# Substitutions in a minibinder against a Hydrogenobacter thermophilus protein

The target is a nucleotidyltransferase substrate binding protein from Hydrogenobacter thermophilus, or possibly one domain of it. Its site is largely helical, with aromatic and aliphatic side chains bordered by charged and polar ones.

Target sequence: MDKLLKQLGDFEKAVKRLMEALKLTQEEKHTELYSLLRDSSIQRFEFTFEIFWKLVKTAKNSFRWLTTGT

The starting minibinder has 92 residues and four helices: MDEILKLLEEIDDEEFGDIKKILIKMFKAFSSKKVSLKALKKIYEKYKKALEKFGGPETKKELYKEIDEFLDEEMEKEEKEKKKKKKKKKKK

Predicted starting complex, target first:
Amino acid sequence: MDKLLKQLGDFEKAVKRLMEALKLTQEEKHTELYSLLRDSSIQRFEFTFEIFWKLVKTAKNSFRWLTTGT
Amino acid sequence: MDEILKLLEEIDDEEFGDIKKILIKMFKAFSSKKVSLKALKKIYEKYKKALEKFGGPETKKELYKEIDEFLDEEMEKEEKEKKKKKKKKKKK
Repeated sequence: MDKLLKQLGDFEKAVKRLMEALKLTQEEKHTELYSLLRDSSIQRFEFTFEIFWKLVKTAKNSFRWLTTGT
Repeated sequence: MDEILKLLEEIDDEEFGDIKKILIKMFKAFSSKKVSLKALKKIYEKYKKALEKFGGPETKKELYKEIDEFLDEEMEKEEKEKKKKKKKKKKK
């Protein structure tokens, strides 16, 4: 339970930081900073998906772990 | 969670629409508490396509292998359980 709550918080934080990076990238689209900001945003997207994957594994173990039996 | 979905809609669809859609799908999967193997596979496939489009192809080979193995294992468990049920029905 505590592990899932922490991972949810990490996921929400990662999404917010990614959204901030994407907004800044669009604002700087016609500047020298664009390629750096775009690459950073893609790295944040990859990180965000990794947290999502960890969430899925944790949630599946918590909700789909069934004891042997009827 | 409504605040994050509202912020996600502010992302420009022209340049980052694929990322936006994937993020929305990930958020809705956990909000509904309905994370199925089929839904997870769809999100994963769209994620891979988005990364190919944006030019980051080799940084995630180990992660992709882990996800592929996980999905393959879960699908095998479901098939083995179906085969066990068929064998039980054939025996008198």

All structures and binding effects here are computed rather than measured, and may be mistaken. Each variant is made from, and compared with, the best design so far, called the parent.

## The aromatic face and its rim

In p.Ile19Met/p.Leu40Gln/p.Phe70His, three hydrophobic binder residues change. Ile19 rests on target Leu22 and Phe45, Leu40 on target Phe52, Trp53 and Val56, and Phe70 on target Trp53 and Lys60. The combination is predicted to be strongly deleterious and yields no reliable binding pose. Polar groups may suit this nonpolar surface poorly, but no single substitution can be blamed.

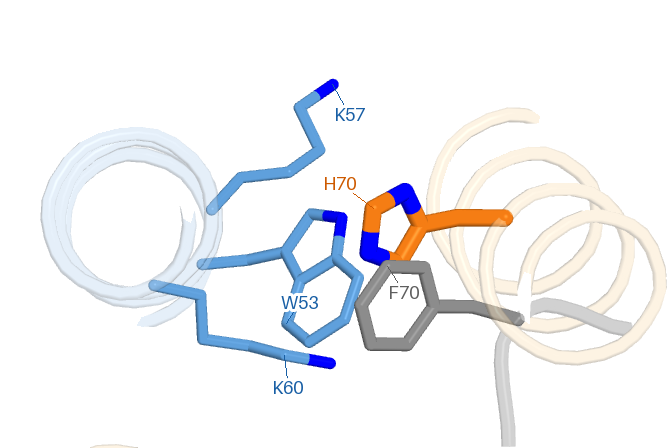
Binder p.Phe70His near target Trp53, Lys57 and Lys60, with the old side chain gray, the new one orange and target residues blue. Each close-up shows one of several predicted models, with close polar atoms joined by dashes; only those that persist from model to model count as bonds in the text.

The substitution p.Ala50Gly removes a methyl group in the binder's third helix that only grazes target Phe45. It is predicted to be deleterious. Gly50 makes no lasting target contact, and since little packing is lost, a likelier cause is glycine's tendency to destabilize helices.

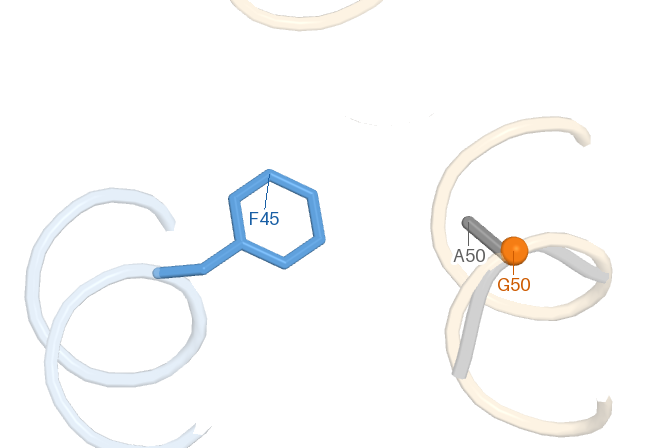
Binder p.Ala50Gly beside target Phe45.

With p.Phe70Tyr, a hydroxyl is added to the binder ring lying against target Trp53 and Lys60. The predicted effect is neutral, and the parent is kept. Tyr70 retains the same partners, suggesting that the ring does the work and the hydroxyl adds little.

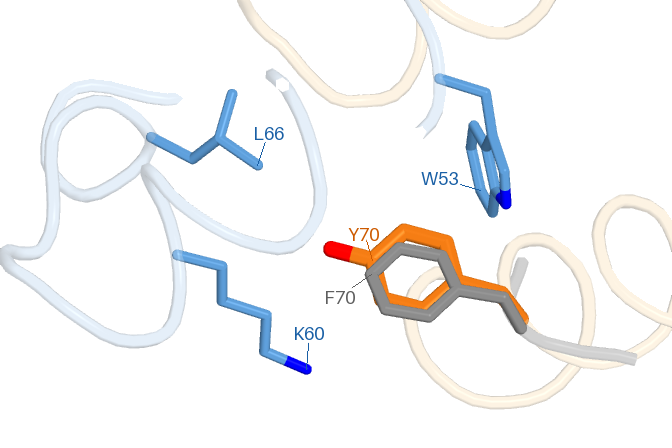
Binder p.Phe70Tyr with target Trp53, Lys60 and Leu66.

One helical turn away, p.Glu74Arg reverses the charge of a binder residue that forms a salt bridge with target Lys60. This too is predicted to be neutral. Arg74 hydrogen-bonds to target Asn61 instead, so either the new bond compensates or the original bridge contributes little.

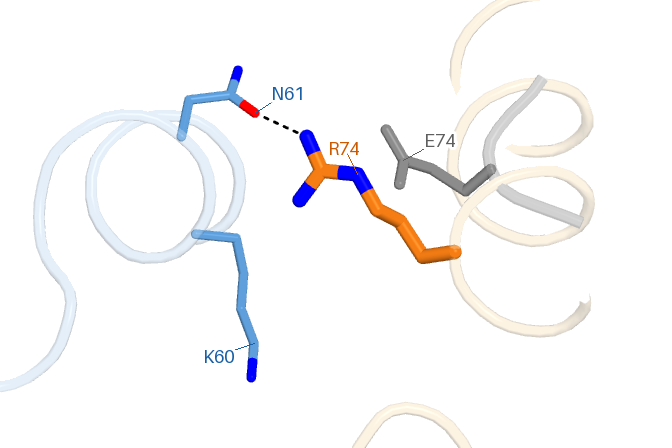
Binder p.Glu74Arg near target Lys60 and Asn61.

## The hydrophobic center

The variant p.Phe30Asn/p.Ile43Phe/p.Lys60Asn alters binder Phe30, which packs against target Phe52, Leu55 and Val56, and binder Ile43, which also meets Phe52. It further replaces binder Lys60, which touches target Glu46 and pairs with target Glu50. A strongly deleterious effect is predicted, with no dependable pose. Lost hydrophobic packing, crowding and the missing charge are all plausible causes.

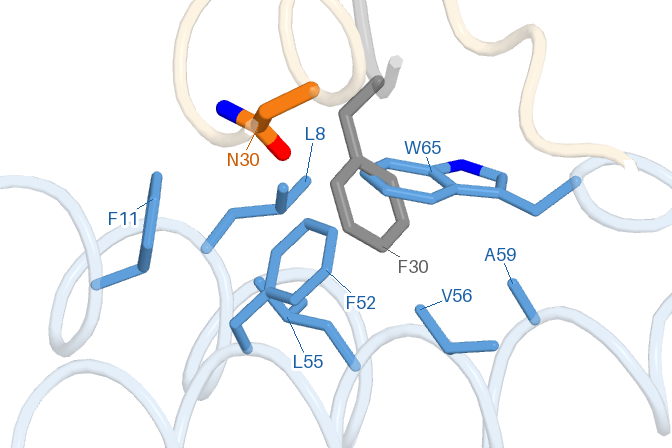
Binder p.Phe30Asn among target residues including Phe11, Phe52, Leu55 and Val56.

In the binder's second helix, p.Leu23Phe enlarges a side chain that sits on target Leu18 and Phe45. This substitution alone is predicted to be strongly deleterious, and the complex is no longer modelled with confidence. The space probably cannot accommodate a rigid aromatic ring.

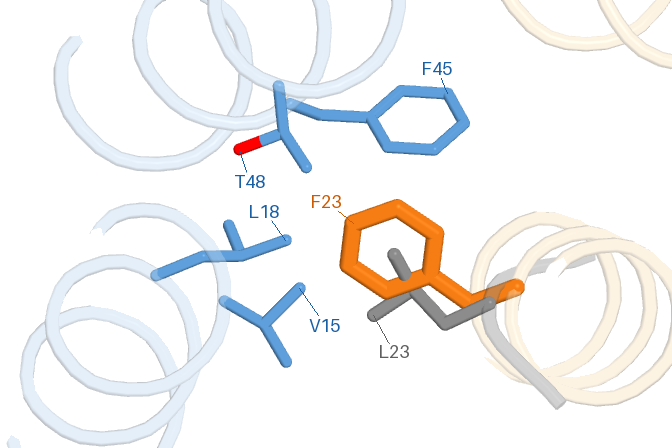
Binder p.Leu23Phe near target Val15, Leu18, Phe45 and Thr48.

At the same position, p.Leu23Gln offers target Leu18 and Phe45 a polar side chain of roughly leucine's size. It is predicted to be deleterious, though less so than phenylalanine. Gln23 keeps both contacts and reaches target Thr48, but binder Phe54 loses its backbone hydrogen bond to target Arg38. Burying an amide is probably costly, so this position appears to need both modest size and nonpolar character.

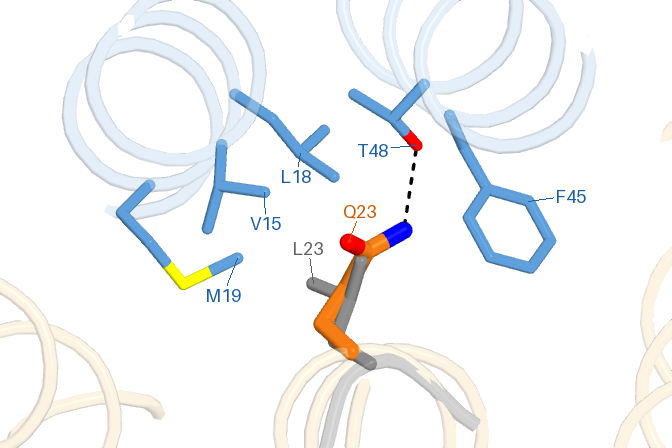
Binder p.Leu23Gln with target Val15, Leu18, Met19, Phe45 and Thr48.

The variant p.Ile22Lys/p.Leu40Phe/p.Phe70His changes the binder residues that cover target Phe45 (Ile22), target Phe52, Trp53 and Val56 (Leu40), and target Trp53 and Lys60 (Phe70). Together, the substitutions are predicted to be strongly deleterious. No credible pose emerges. A charge against Phe45 or extra bulk near Phe52 could be responsible, as could the histidine, which is never tested alone.

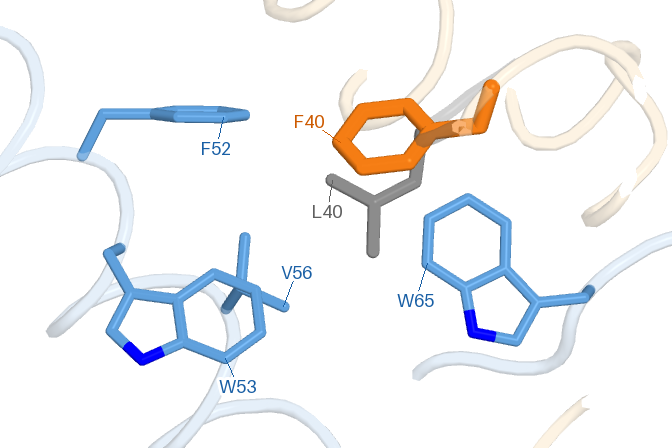
Binder p.Leu40Phe beside target Phe52, Trp53, Val56 and Trp65.

## The acidic loop and the fourth helix

In the loop between the binder's first two helices, p.Glu15Gln neutralizes a residue that touches target Lys29 and hydrogen-bonds to target Tyr34. The prediction is strongly deleterious, with no well-defined pose. Glutamine preserves the shape and can still form hydrogen bonds, so the negative charge probably matters, perhaps because this end of the site is basic.

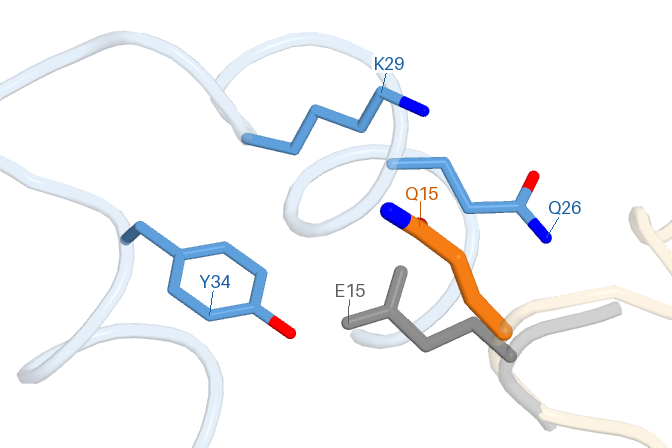
Binder p.Glu15Gln near target Gln26, Lys29 and Tyr34.

In p.Leu37Met/p.Lys53Met/p.Glu66Ala, binder Leu37 has no stable target contact and binder Lys53 only brushes target Arg38. Binder Glu66 hydrogen-bonds to target Trp53 and forms a salt bridge with target Lys57. The variant is predicted to be strongly deleterious and cannot be placed reliably on the target. Removing Glu66 is the most visible loss, although the methionines could affect the binder's own fold.

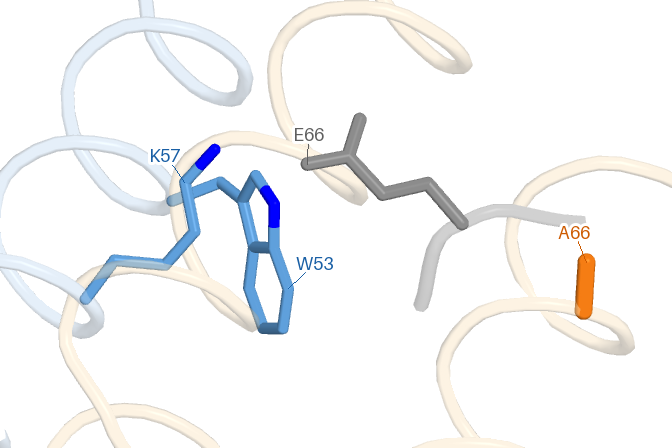
Binder p.Glu66Ala, overlaid on the parent's pose, with target Trp53 and Lys57.

The variant p.Glu15Lys/p.Tyr44Trp/p.Leu63Ala reverses the binder charge beside target Lys29 and Tyr34, enlarges a ring that skims target Phe49, and shortens a leucine lying on target Phe49 and Trp53. Again the predicted effect is strongly deleterious, and the pose is unresolved. This agrees with a preference for negative charge at binder position 15, though the other substitutions may contribute.

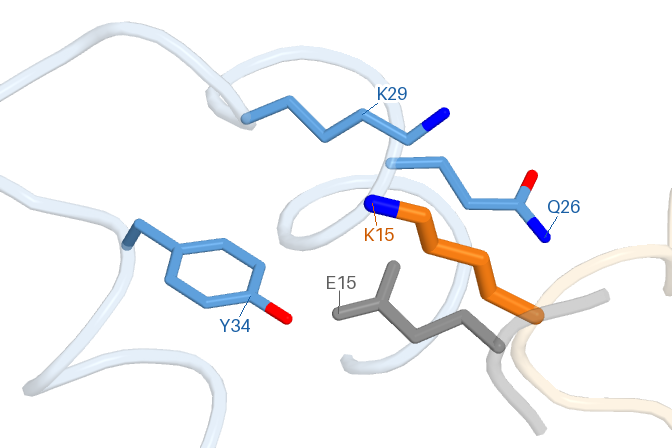
Binder p.Glu15Lys near target Gln26, Lys29 and Tyr34.

## The borders of the aromatic face

In p.Phe54Tyr/p.Gly55Tyr/p.Phe70Trp, binder Phe54 starts against target Arg38 and Ile42, with a backbone hydrogen bond to the arginine. Binder Gly55 has no steady partner, and binder Phe70 lies on target Trp53 and Lys60. The combination is predicted to be beneficial and becomes the parent.

Tyr54 keeps the packing without the hydrogen bond, while Trp70 lies along target Lys57 and Lys60. Tyr55 covers target Ile42 and Glu46 and hydrogen-bonds to the glutamate. Filling this vacant spot is a plausible source of the gain, but the credit cannot be divided among the substitutions.

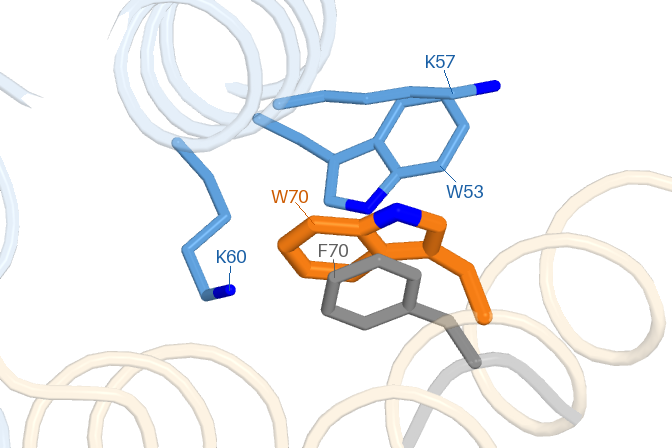
Binder p.Phe70Trp with target Trp53, Lys57 and Lys60.

The substitution p.Phe30Val shrinks a binder side chain that, in the new parent, touches target Leu8, Phe11 and Trp65. It is predicted to be beneficial and is carried forward. Val30 keeps Phe11 and Trp65 and also meets target Phe52 and Leu55. The smaller hydrophobic group seems to settle into a pocket that the ring had shifted away from.

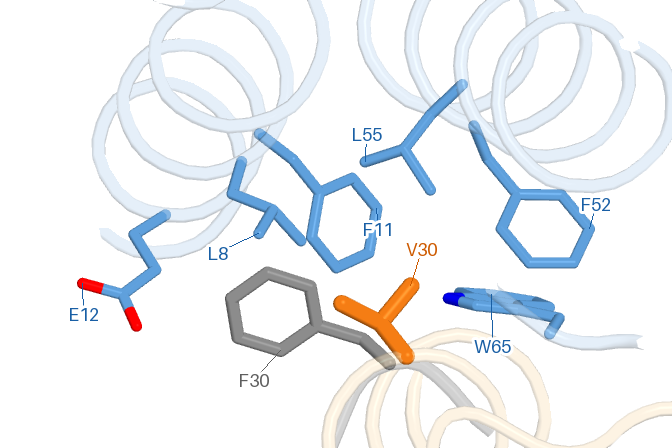
Binder p.Phe30Val among target Leu8, Phe11, Phe52, Leu55 and Trp65.

## The first helix, loop and second helix

The variant p.Ile4Tyr/p.Asp12Thr/p.Lys92Asn replaces binder Ile4, which packs on target Lys16, binder Asp12, which lightly touches target Gln26, and binder Lys92, which has no regular target contact. A beneficial effect is predicted, and all three substitutions enter the parent.

Tyr4 packs on target Glu12 and Met19 and hydrogen-bonds to the glutamate, while Asn92 remains free. Thr12 hydrogen-bonds to target Gln26 through both side chain and backbone, and the backbones of binder Glu10 and Asp13 join in. Binder Glu15 lets go of target Tyr34, so that bond appears dispensable. Better anchoring of the helix and loop may explain the gain, though no substitution is isolated.

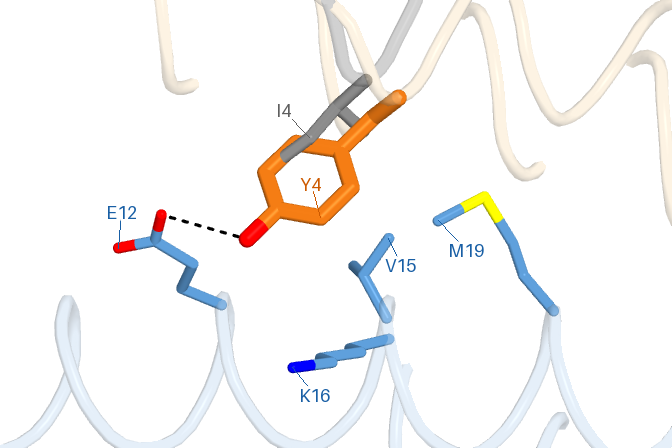
Binder p.Ile4Tyr near target Glu12, Val15, Lys16 and Met19.

With p.Ile22Val, the binder side chain on target Phe45 loses one carbon. The change is predicted to be neutral and is not retained. Val22 still reaches the ring, and binder Ala50 now packs there too, so a slightly smaller nonpolar residue seems sufficient.

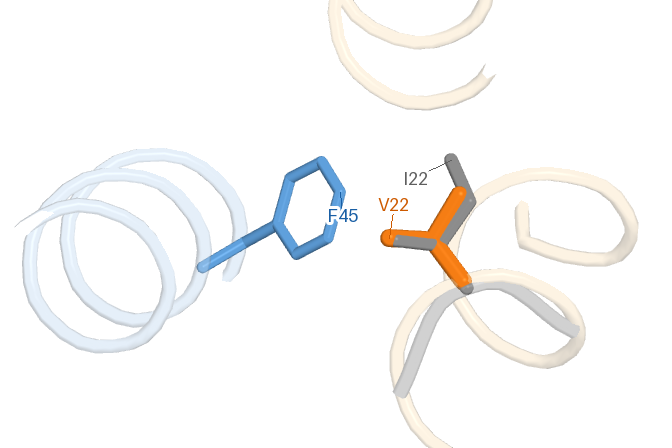
Binder p.Ile22Val beside target Phe45.

In p.Phe16Tyr/p.Val30Ala/p.Leu37Phe, binder Phe16 contacts target Leu22, Thr25 and Arg38, binder Val30 contacts target Phe11, Phe52, Leu55 and Trp65, and binder Leu37 has no steady partner. The set is predicted to be deleterious. Tyr16 keeps its packing and adds a hydrogen bond to target Tyr34, and Phe37 stays clear of the target. Ala30 retains only Phe11, making an underfilled pocket the likeliest, though unproven, explanation.

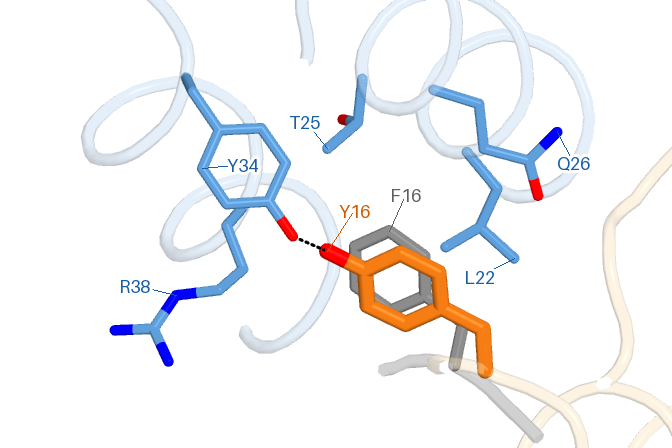
Binder p.Phe16Tyr with target Leu22, Thr25, Gln26, Tyr34 and Arg38.

The variant p.Asp13Ser/p.Met26Glu/p.Lys34Arg changes binder Asp13, which hydrogen-bonds to target Gln26 and Tyr34 and pairs with target Lys29. It also replaces binder Met26, nestled among target Phe11, Phe49 and Phe52, and binder Lys34, which grazes target Trp65. It is predicted to be strongly deleterious, leaving no trustworthy pose. A carboxylate among aromatic rings is probably costly, and the lost loop charge may add to the penalty.

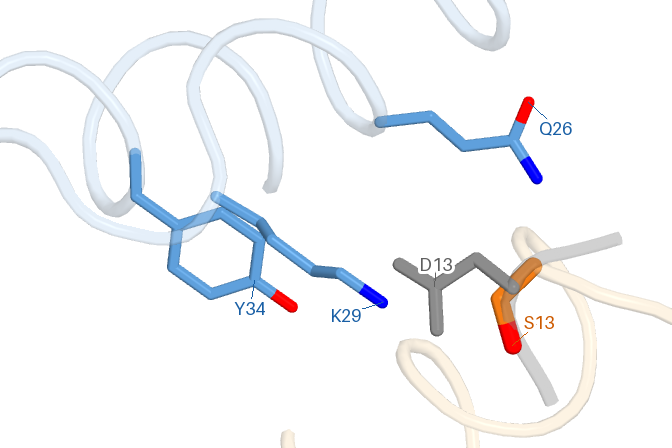
Binder p.Asp13Ser near target Gln26, Lys29 and Tyr34.

## Peripheral charges

The substitution p.Glu3Lys reverses a charge in the binder's first helix that makes no persistent target contact. The predicted effect is neutral. Lys3 also stays off the target, which probably explains the tolerance.

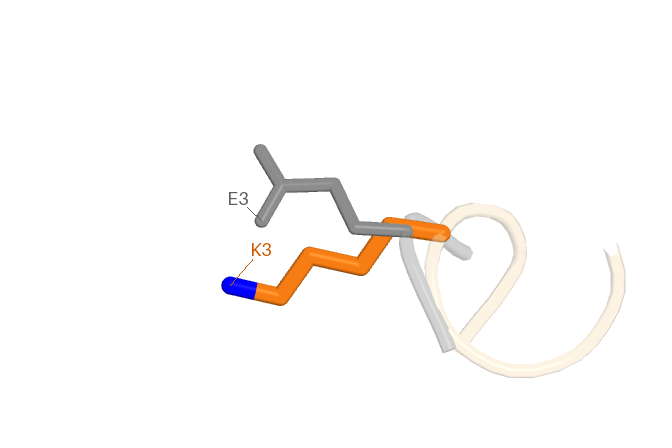
Binder p.Glu3Lys, with no target residue close enough to be drawn.

In the fourth helix, p.Leu63Lys puts a charge on a binder residue that now packs against target Glu50. This is predicted to be neutral, so the parent stands. Lys63 forms a salt bridge with target Glu46 while binder Lys60 loses its own, apparently exchanging one ion pair for another.

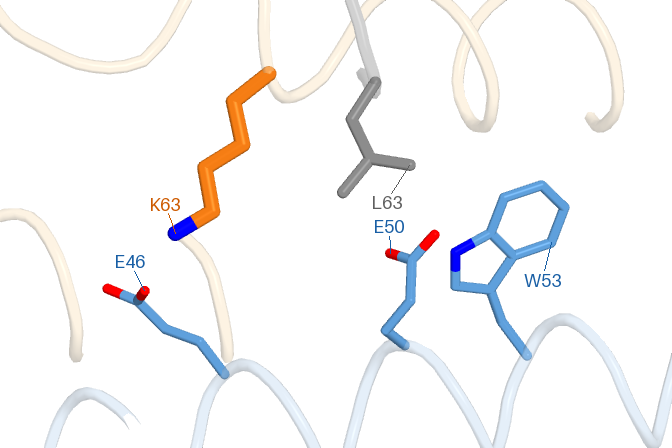
Binder p.Leu63Lys near target Glu46, Glu50 and Trp53.

## The interface as a whole

The best design carries p.Ile4Tyr/p.Asp12Thr/p.Phe30Val/p.Phe54Tyr/p.Gly55Tyr/p.Phe70Trp/p.Lys92Asn. It is predicted to be a large improvement on the start, and its interface is modelled with confidence.

Its sequence is: MDEYLKLLEEITDEEFGDIKKILIKMFKAVSSKKVSLKALKKIYEKYKKALEKYYGPETKKELYKEIDEWLDEEMEKEEKEKKKKKKKKKKN

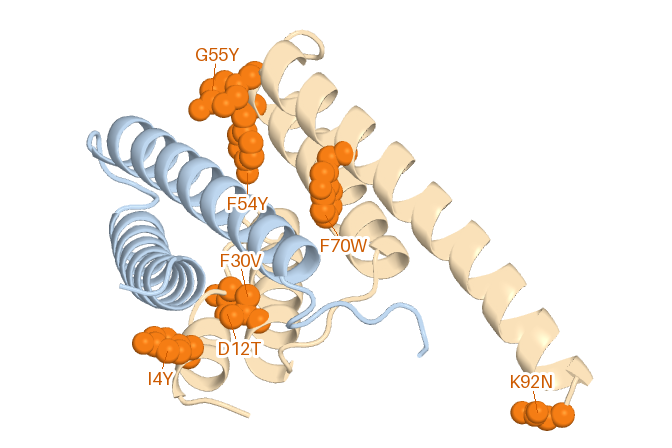
The final complex, with the target pale blue, the binder pale orange and side chains that differ from the start as orange spheres.

The predictions favor a closely fitted nonpolar center over target Phe11, Leu18, Phe45, Phe49, Phe52 and Trp53. On the binder, the clearest preferences are leucine at 23, valine at 30 and alanine over glycine at 50, with either isoleucine or valine at 22. Binder Ile19, Met26, Leu40, Ile43, Tyr47, Leu51 and Ile67 complete this surface, though none is tested alone.

At the rim, the favored design uses aromatic residues that also offer polar groups: binder Tyr4 by target Glu12, Tyr54 and Tyr55 around target Ile42 and Glu46, and Trp70 along target Lys57 and Lys60. Binder Thr12 engages target Gln26. These substitutions are supported only in combination. The predictions also favor keeping binder Glu15, which ends up paired with target Arg38, and less certainly binder Asp13 and Glu66, opposite target Lys29 and Lys57.

They argue against a ring or an amide at binder position 23, a neutral amide at 15 and, more tentatively, alanine at 30 or charged groups in the center. Adding a positive charge at binder position 3, 63 or 74 brings no predicted advantage.